Mutating a nanobody against a cyanobacterial helix-turn-helix protein

The starting design is a 122-residue nanobody that sits with all three CDR loops against helices and neighbouring loops of a helix-turn-helix domain protein from Cyanophyceae. All structures and outcomes here are computed predictions, untested by experiment.

Target: MMSSVTDSNSSSIKQRFGKAVRRRRRELDLSQEYLAELAGLHRTYISNLERGMINPTLENMERLAQGLEISLTRLFVEYGVEGEDK

Starting design: QVQLVESGGGLVQAGASLRLSCAASGSIDDSAINIFGWYRQAPGKQRELVAAIIDQWGLANYADSVKGRFTISRDRAKNMVYLQMNSLKPEDTAVYYCNFLQFSDSGVRESWGQGTQVTVSS

Modelled complex:
């Protein structure tokens, strides 16, 4: 299959982390506002992070993982690889 | 591409210890998030995560069934990953696989080792 630059099925690490957070949040049936409250962050931060617009600090990644009741390691391993079958 | 070769498996009695080694070769992008892991698969069961470590920060996580008994560690100088398995039980019998995941702006890359058999006799 010839892949184009625009259709590699890859996303940036920020987009991939943001999607992982969104998937786990939805699995737990949490609103963005409630996750923000649990993590000690603003809802706008959560919204932008999930859209891949934020390069989070390690501290904020840990806060998010704690609010999502999962280790940061598992968040990457279990939710960060969705869409990668190959 | 990173290549992985496991060693250290074998037949041991319940209660014994065993140390698995995984030799990694090839280029590892230190600017990426790199995760080494050990998975296992018993006959008739799905492969399950045993332990994983984020290379960049040394953050490890364990399956509940092995917590307190198994330790994953990383030797960056020798490019090795280890799984120290203590207090082994018959239910730990499985093929153990080393895994490498790299998350970068160009996507996710994954490598698996060939597996090494661990058999724990009762």
């Amino acid at each position: 299959m010839m892949s184009s630059v625009t259709d590699s099925n890859s996303s940036s690490i920020k987009q991939r982390f943001g999607k992982a957070v969104r998937r786990r949040r939805r699995e737990l049936d949490l609103s963005q506002e409630y996750l923000a409250e649990l993590a000690g962050l603003h809802r706008t931060y959560i919204s932008n992070l999930e859209r891949g617009m934020i390069n989070p600090t390690l501290e904020n990644m840990e806060r998010l993982a704690q609010g999502l009741e999962i280790s940061l390691t598992r968040l990457f391993v279990e939710y960060g690889v969705e869409g990668e079958d190959k | 591409q990173v290549q992985l070769v496991e060693s250290g498996g074998g037949l041991v009695q319940a209660g014994a210890s065993l140390r698995l080694s995984c030799a990694a070769s090839g280029s590892i992008d230190d600017s990426a998030i790199n995760i080494f892991g050990w998975y296992r698969q018993a006959p008739g069961k799905q492969r399950e995560l045993v332990a994983a470590i984020i290379d960049q920060w040394g953050l490890a996580n364990y399956a509940d069934s092995v917590k307190g008994r198994f330790t994953i560690s990383r030797d960056r100088a020798k490019n090795m990953v280890y799984l120290q398995m203590n207090s082994l039980k018959p239910e730990d019998t499985a093929v153990y696989y080393c895994n490498f995941l790299q998350f970068s702006d160009s996507g996710v890359r994954e490598s698996w080792g060939q597996g090494t058999q661990v058999t724990v006799s009762s």

Residues are numbered sequentially along each chain, not by an antibody scheme. The binder's Ile33 and Ile35 (CDR1), Ile54 (CDR2) and Phe103 (CDR3) gather around target Phe76, while its Trp57 lies against target Leu58, Met61 and Leu72. Hydrogen bonds from CDR2 and CDR3 accompany this nonpolar contact. Every mutation is made in the binder, on the running best, which at first is the starting design.

1. Asp105 rests against target Ser12 and hydrogen-bonds to the backbone of target Ile13. Does lysine in its place impair binding? Yes, predicted binding is severely impaired, and no reliable pose emerges. A carboxylate can accept a hydrogen bond from a backbone NH and lysine cannot, which probably costs CDR3 an anchor.

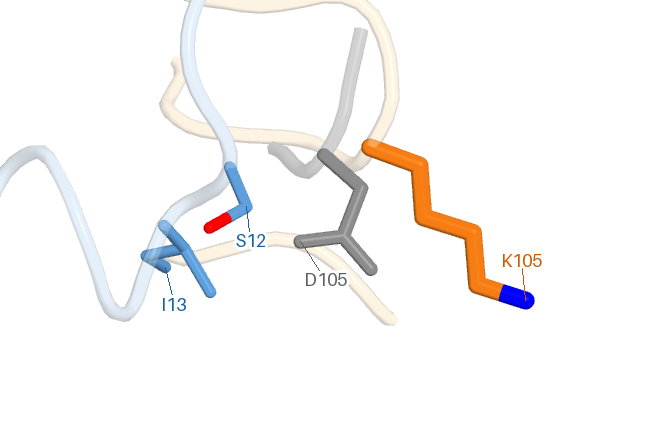
Lysine (orange) in place of Asp105 (gray), laid onto the earlier pose beside target Ser12 and Ile13 (blue). Each close-up shows one of several predicted models, with close polar atoms joined by dashes; the discussion ignores those that don't recur across predictions.

2. Ile54 meets target Leu72, Thr73 and Phe76, Leu101 meets target Val81, and Gly107 grazes target Ser11 and Arg16. Do tyrosine in place of Ile54, isoleucine in place of Leu101 and leucine in place of Gly107 enhance affinity, reduce it or neither? They greatly reduce predicted affinity, leaving the binder's placement uncertain. Added bulk at 54 or 107 may crowd the interface, but no single mutation can be blamed.

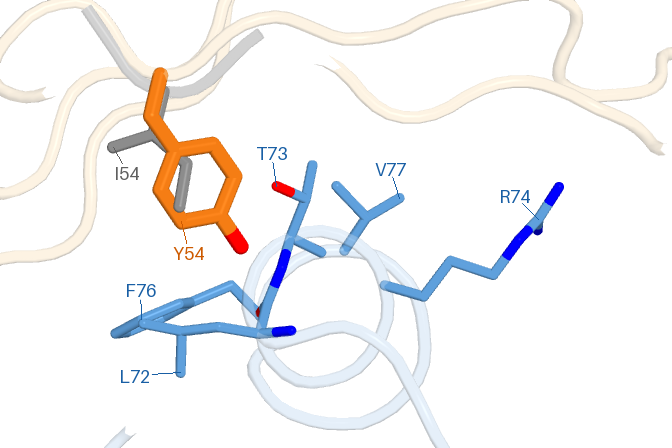
Tyrosine in place of Ile54, laid onto the earlier pose near target Leu72, Thr73 and Phe76.

3. Ala52 lightly touches target Thr73 and Val77. How would you describe the impact of glutamate in its place? Strongly negative, by prediction, with no dependable pose. There is probably too little room here for a long, charged side chain.

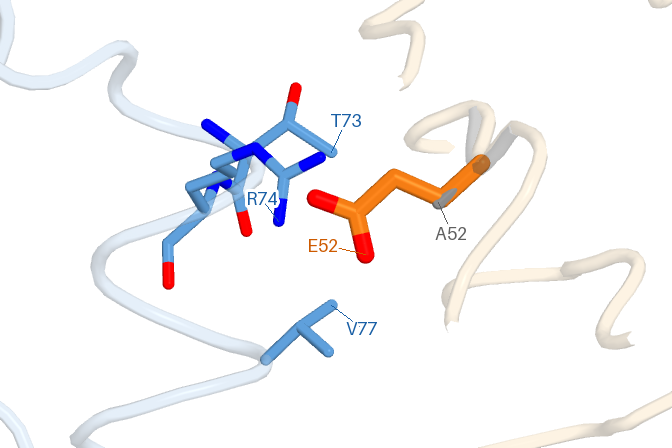
Glutamate in place of Ala52, laid onto the earlier pose near target Thr73, Arg74 and Val77.

4. Phe103 nestles among target Ile13, Arg16, Phe76, Gly80 and Val81. How would you rate isoleucine in its place? Harmful to predicted binding. Isoleucine keeps only target Arg16 and Phe76, and binder Ile54 loses target Leu72. The smaller, branched side chain seems unable to span the surface that the ring covers.

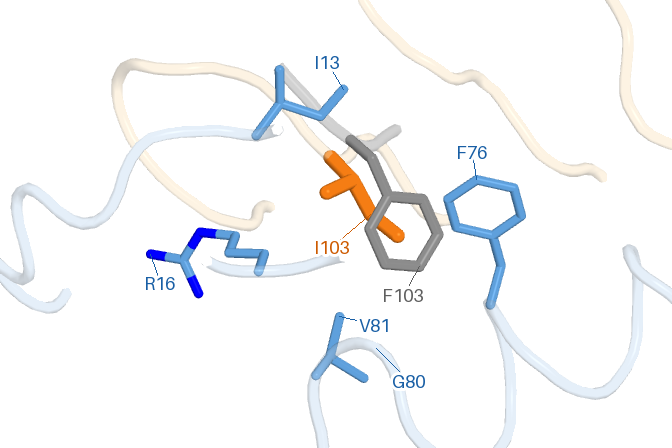
Isoleucine in place of Phe103, with target Ile13, Arg16, Phe76, Gly80 and Val81.

5. Asn61 hydrogen-bonds to target Ser71 and Arg74 and leans on target Thr73. Does arginine in its place impair binding? Yes, modelled binding is far worse, and the pose becomes unreliable. A long, positive side chain likely crowds this site and repels target Arg74.

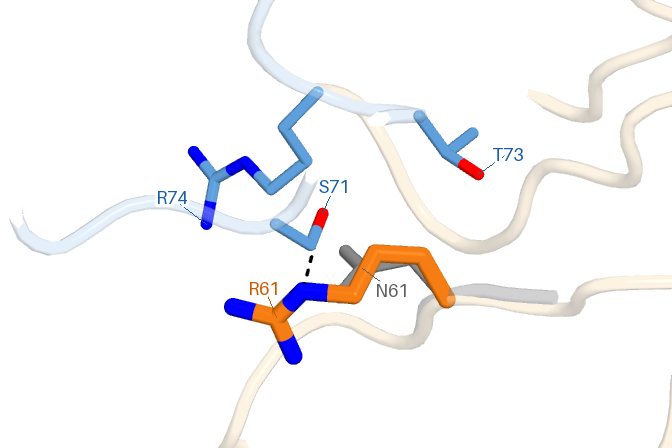
Arginine in place of Asn61, with target Ser71, Thr73 and Arg74.

6. Glu110 has no lasting contact with the target. Is lysine in its place affinity-enhancing, affinity-reducing or neutral? Affinity-enhancing, by prediction, and this design becomes the running best. Lys110 brushes target Glu84, Asp85 and Lys86. The target's tail is acidic overall, so reversing the charge plausibly turns repulsion into attraction.

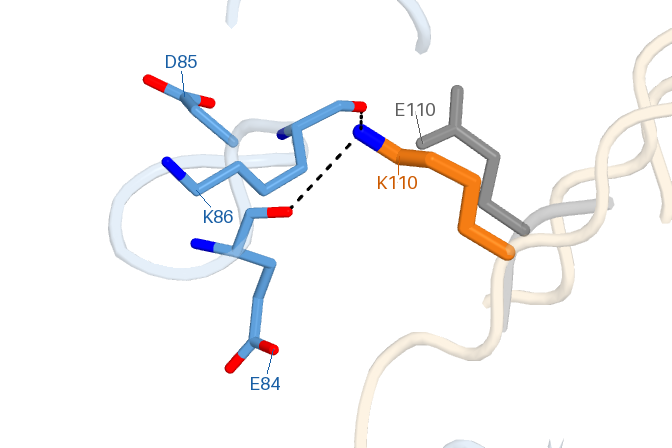
Lysine in place of Glu110, with target Glu84, Asp85 and Lys86.

7. Ser106 makes no consistent contact with the target. What is the impact of glycine in its place? Negligible, in the prediction, so serine stays. Glycine finds no partner either, suggesting that this side chain contributes little.

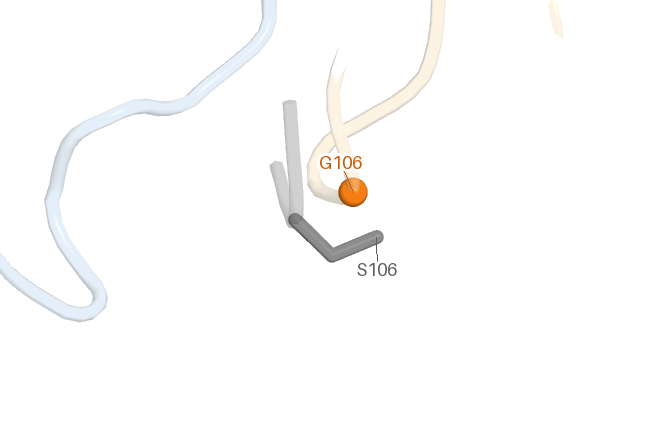
Glycine in place of Ser106, with no target residue near enough to show.

8. Ala52 now just grazes target Thr73. How does serine in its place rate? Very harmful to predicted binding, with no trustworthy pose. Serine adds only a hydroxyl, yet fares as glutamate does, which suggests a tight site that tolerates added size or polarity poorly.

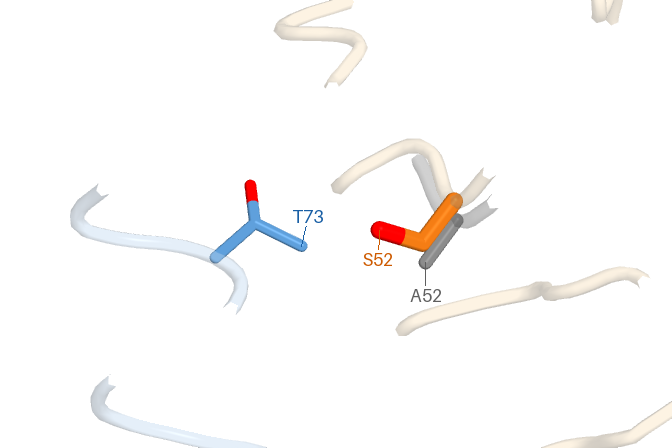
Serine in place of Ala52, with target Thr73.

9. Phe103 covers the patch around target Phe76, Ser104 skims target Ile13, and Asp105 bonds to that residue's backbone. Do methionine in place of Phe103, arginine in place of Ser104 and glutamate in place of Asp105 impair binding? Yes, predicted binding falls sharply, and the binder cannot be placed with confidence. Losing the ring, adding positive charge near target Arg16 and lengthening the acidic side chain could each contribute.

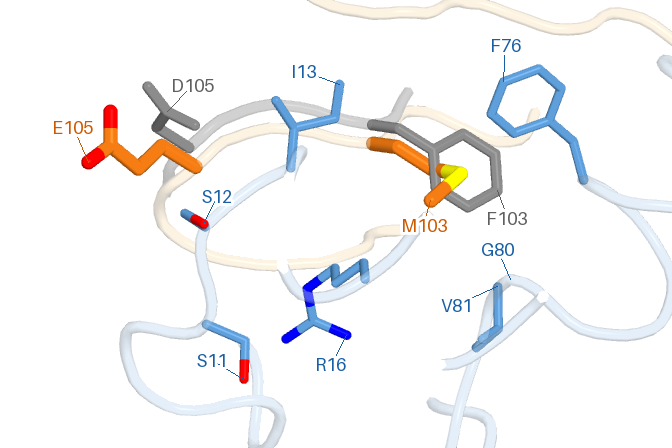
Methionine in place of Phe103 and glutamate in place of Asp105, with target Ser12, Ile13, Arg16 and Phe76.

10. Asn61 still bonds to target Ser71 and Arg74. Does threonine in its place enhance affinity, reduce it or neither? It enhances predicted affinity and joins Lys110 in the running best. Thr61 keeps the hydrogen bond to target Ser71 and lies against target Thr73 and Arg74, and that arginine now bonds to the backbone of binder Tyr62. A compact polar side chain may let the target's arginine settle against the binder.

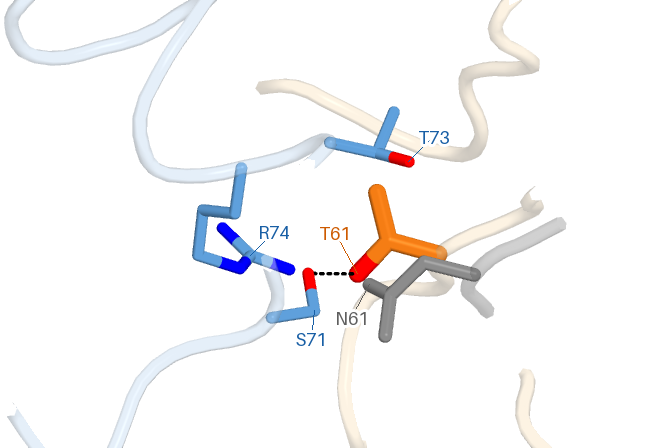
Threonine in place of Asn61, with target Ser71, Thr73 and Arg74.

11. Ile54 now rests on target Thr73. How would you describe the impact of proline in its place? Strongly negative for modelled binding. Proline keeps that contact, but the binder shifts. Its Ile33, Trp57 and Leu101 lose target Ile13, Met61 and Val81 respectively, while new contacts form with target Glu78 and Glu82. Proline restricts the backbone and lacks an NH, so it may distort CDR2.

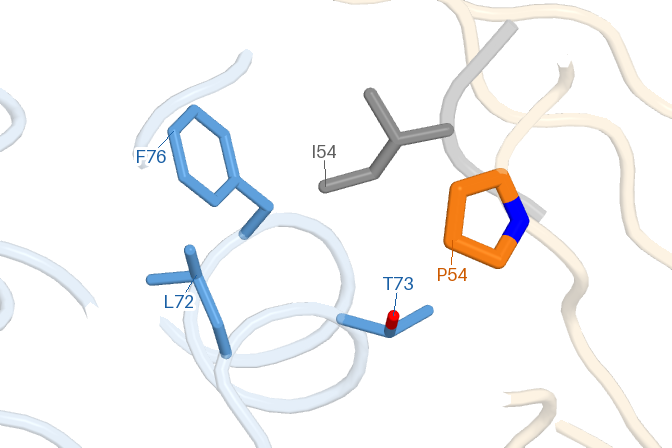
Proline in place of Ile54, with target Leu72, Thr73 and Phe76.

12. Ala60 makes faint contact with target Thr73. How would you rate proline in its place? Neutral for predicted binding, and alanine stays. Pro60 has no steady partner, and binder Lys110 loses a contact with target Asp85. Neither contact appears to matter much.

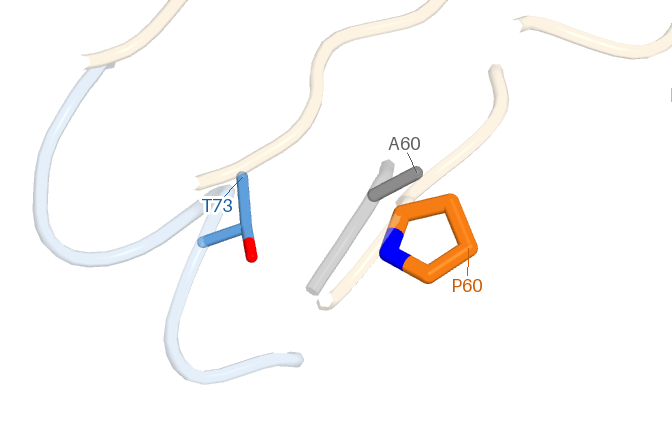
Proline in place of Ala60, with target Thr73.

13. Ala60 grazes target Thr73, Gln102 has no steady partner on the target, and Ser106 now grazes target Asp7. Do proline in place of Ala60, glutamate in place of Gln102 and glycine in place of Ser106 impair binding? Yes, predicted binding is impaired. The new residues touch the target lightly at most, and binder Phe103 loses target Ile13. Since the proline and glycine are each neutral alone, suspicion falls on Glu102, perhaps for adding negative charge, though the combination could be responsible.

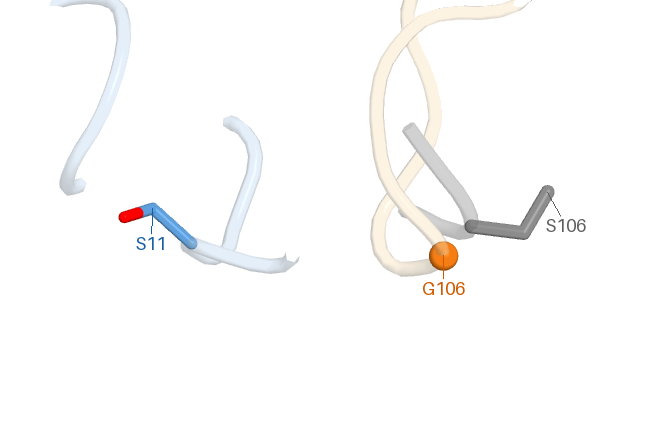
Glycine in place of Ser106, with target Ser11.

14. Ser106 only just reaches target Asp7. With Thr61 now present, is glycine in place of Ser106 alone affinity-enhancing, affinity-reducing or neutral? Neutral again, by prediction, and it is not kept. Gly106 makes no lasting contact and binder Lys110 leaves target Asp85, apparently at little cost.

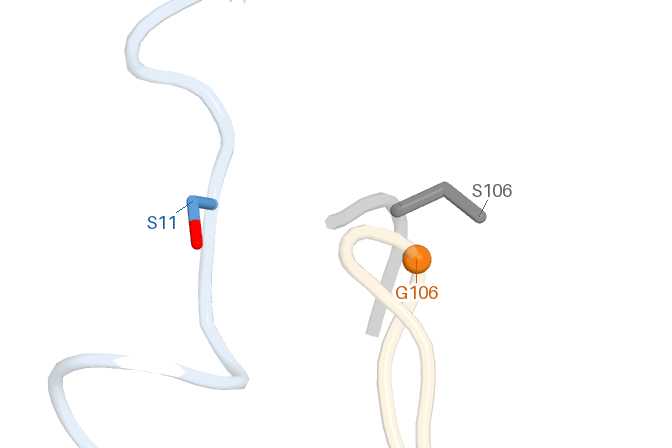
Glycine in place of Ser106, shown beside target Ser11.

15. Ile54 leans on target Thr73. What is the impact of valine in its place? Strongly negative for predicted binding. Valine still meets that threonine, and although binder Lys110 loses target Asp85, neutral designs share that loss. The contacts do not explain so large a drop.

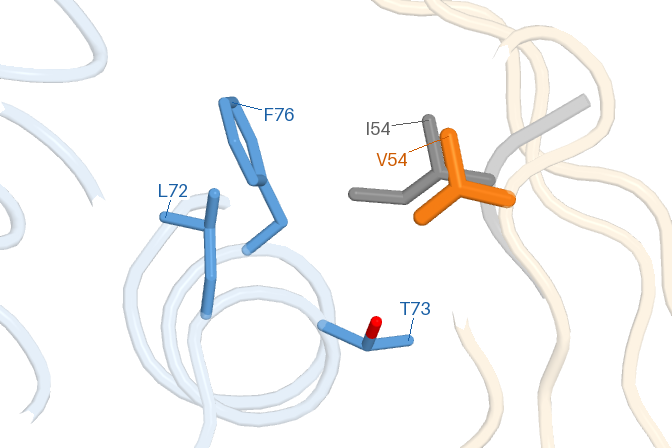
Valine in place of Ile54, with target Leu72, Thr73 and Phe76.

16. Ile54 touches target Thr73, Leu101 touches target Val77 and Val81, and Phe103 spans the patch around target Phe76. How would you rate leucine in place of Ile54, serine in place of Leu101 and leucine in place of Phe103? Harmful to modelled binding. Leu54 adds target Leu72 and Phe76, but Ser101 has no steady contact and Leu103 gives up target Arg16 and Gly80. The packing lost in CDR3 may outweigh any gain in CDR2.

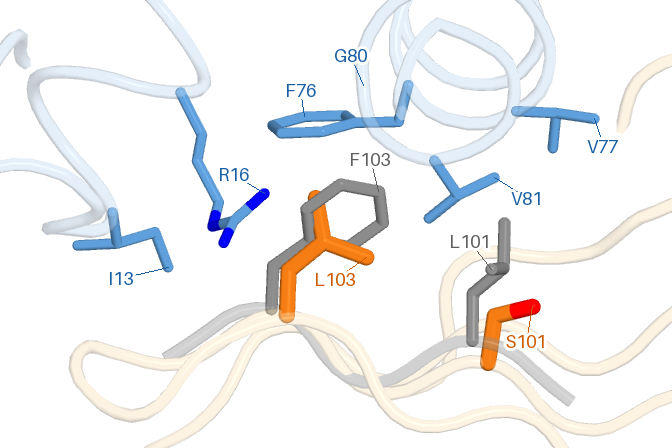
Leucine in place of Phe103 and serine in place of Leu101, with target Ile13, Arg16, Phe76, Val77 and Val81.

17. Ser104 skims target Ser11 and Ile13. Does threonine in its place impair binding? Yes, binding is predicted to weaken. Thr104 grazes only target Ile13, and binder Lys110 loses target Asp85. These small changes explain little, though branching next to the backbone may disturb the loop.

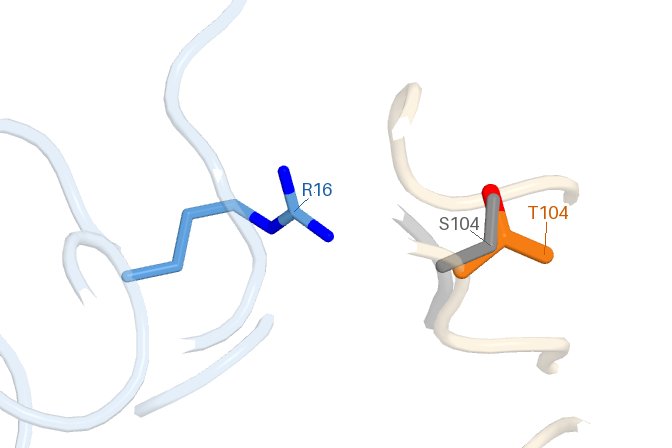
Threonine in place of Ser104, with target Arg16.

18. Leu59 bonds through its backbone to target Thr73, Leu101 meets target Val77 and Val81, and Ser104 skims target Ser11 and Ile13. Do isoleucine in place of Leu59, methionine in place of Leu101 and glutamate in place of Ser104 enhance affinity, reduce it or neither? They enhance predicted affinity, and all are kept. Ile59 retains the backbone bond, Met101 meets target Glu82, and the backbone of Glu104 bonds to target Arg16. Binder Phe103 trades target Ile13 and Gly80 for Glu82, and binder Ile33 also loses target Ile13, while binder Ile54 and Asp105 regain target Leu72 and Ser12 respectively. An acid near target Arg16 may help, but no mutation can be credited alone.

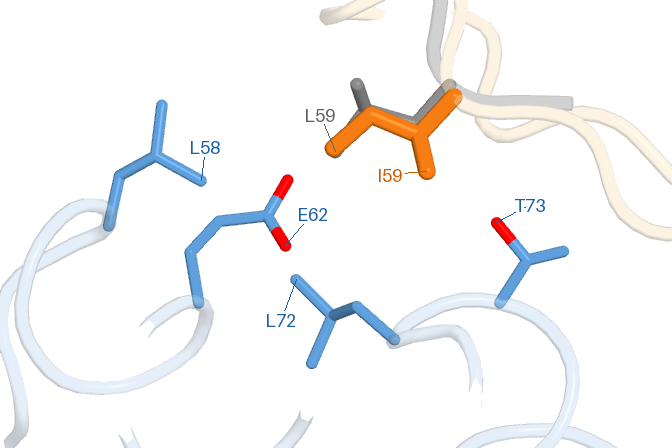
Isoleucine in place of Leu59, with target Leu58, Glu62, Leu72 and Thr73.

Design 18 is the best overall, predicted to bind far better than the start. It carries the new residues Ile59, Thr61, Met101, Glu104 and Lys110.

Final design: QVQLVESGGGLVQAGASLRLSCAASGSIDDSAINIFGWYRQAPGKQRELVAAIIDQWGIATYADSVKGRFTISRDRAKNMVYLQMNSLKPEDTAVYYCNFMQFEDSGVRKSWGQGTQVTVSS

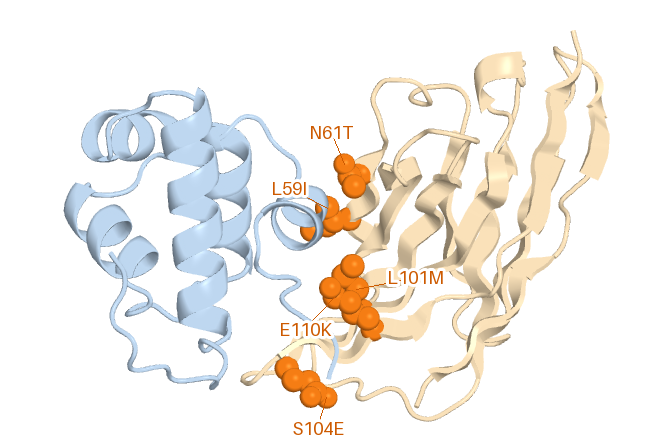
The final complex, with the target pale blue, the binder pale orange and side chains that differ from the start as orange spheres.

Against this target, the predictions favor a nonpolar core of binder Ile33, Ile35, Ile54, Trp57 and Phe103 over the helical surface around target Leu72, Thr73 and Phe76. They prefer isoleucine at binder position 54, an aromatic ring at 103 and a small alanine at 52. Around the core, they favor a compact hydrogen-bonding threonine at 61, aspartate at 105 beside target Ser12 and Ile13, and a positive charge at 110 facing the acidic tail. In the final design, that lysine bonds to the backbone of target Glu82 and Gly83, while the binder's own backbone holds target Arg16, Thr73 and Arg74. Binder Ile59, Met101 and Glu104 are supported only as a set.

The predictions argue against serine or glutamate at 52, valine or proline at 54, arginine at 61, isoleucine at 103, threonine at 104 and lysine at 105. As binder Ala52 shows, even a position with little direct contact may leave little freedom to mutate.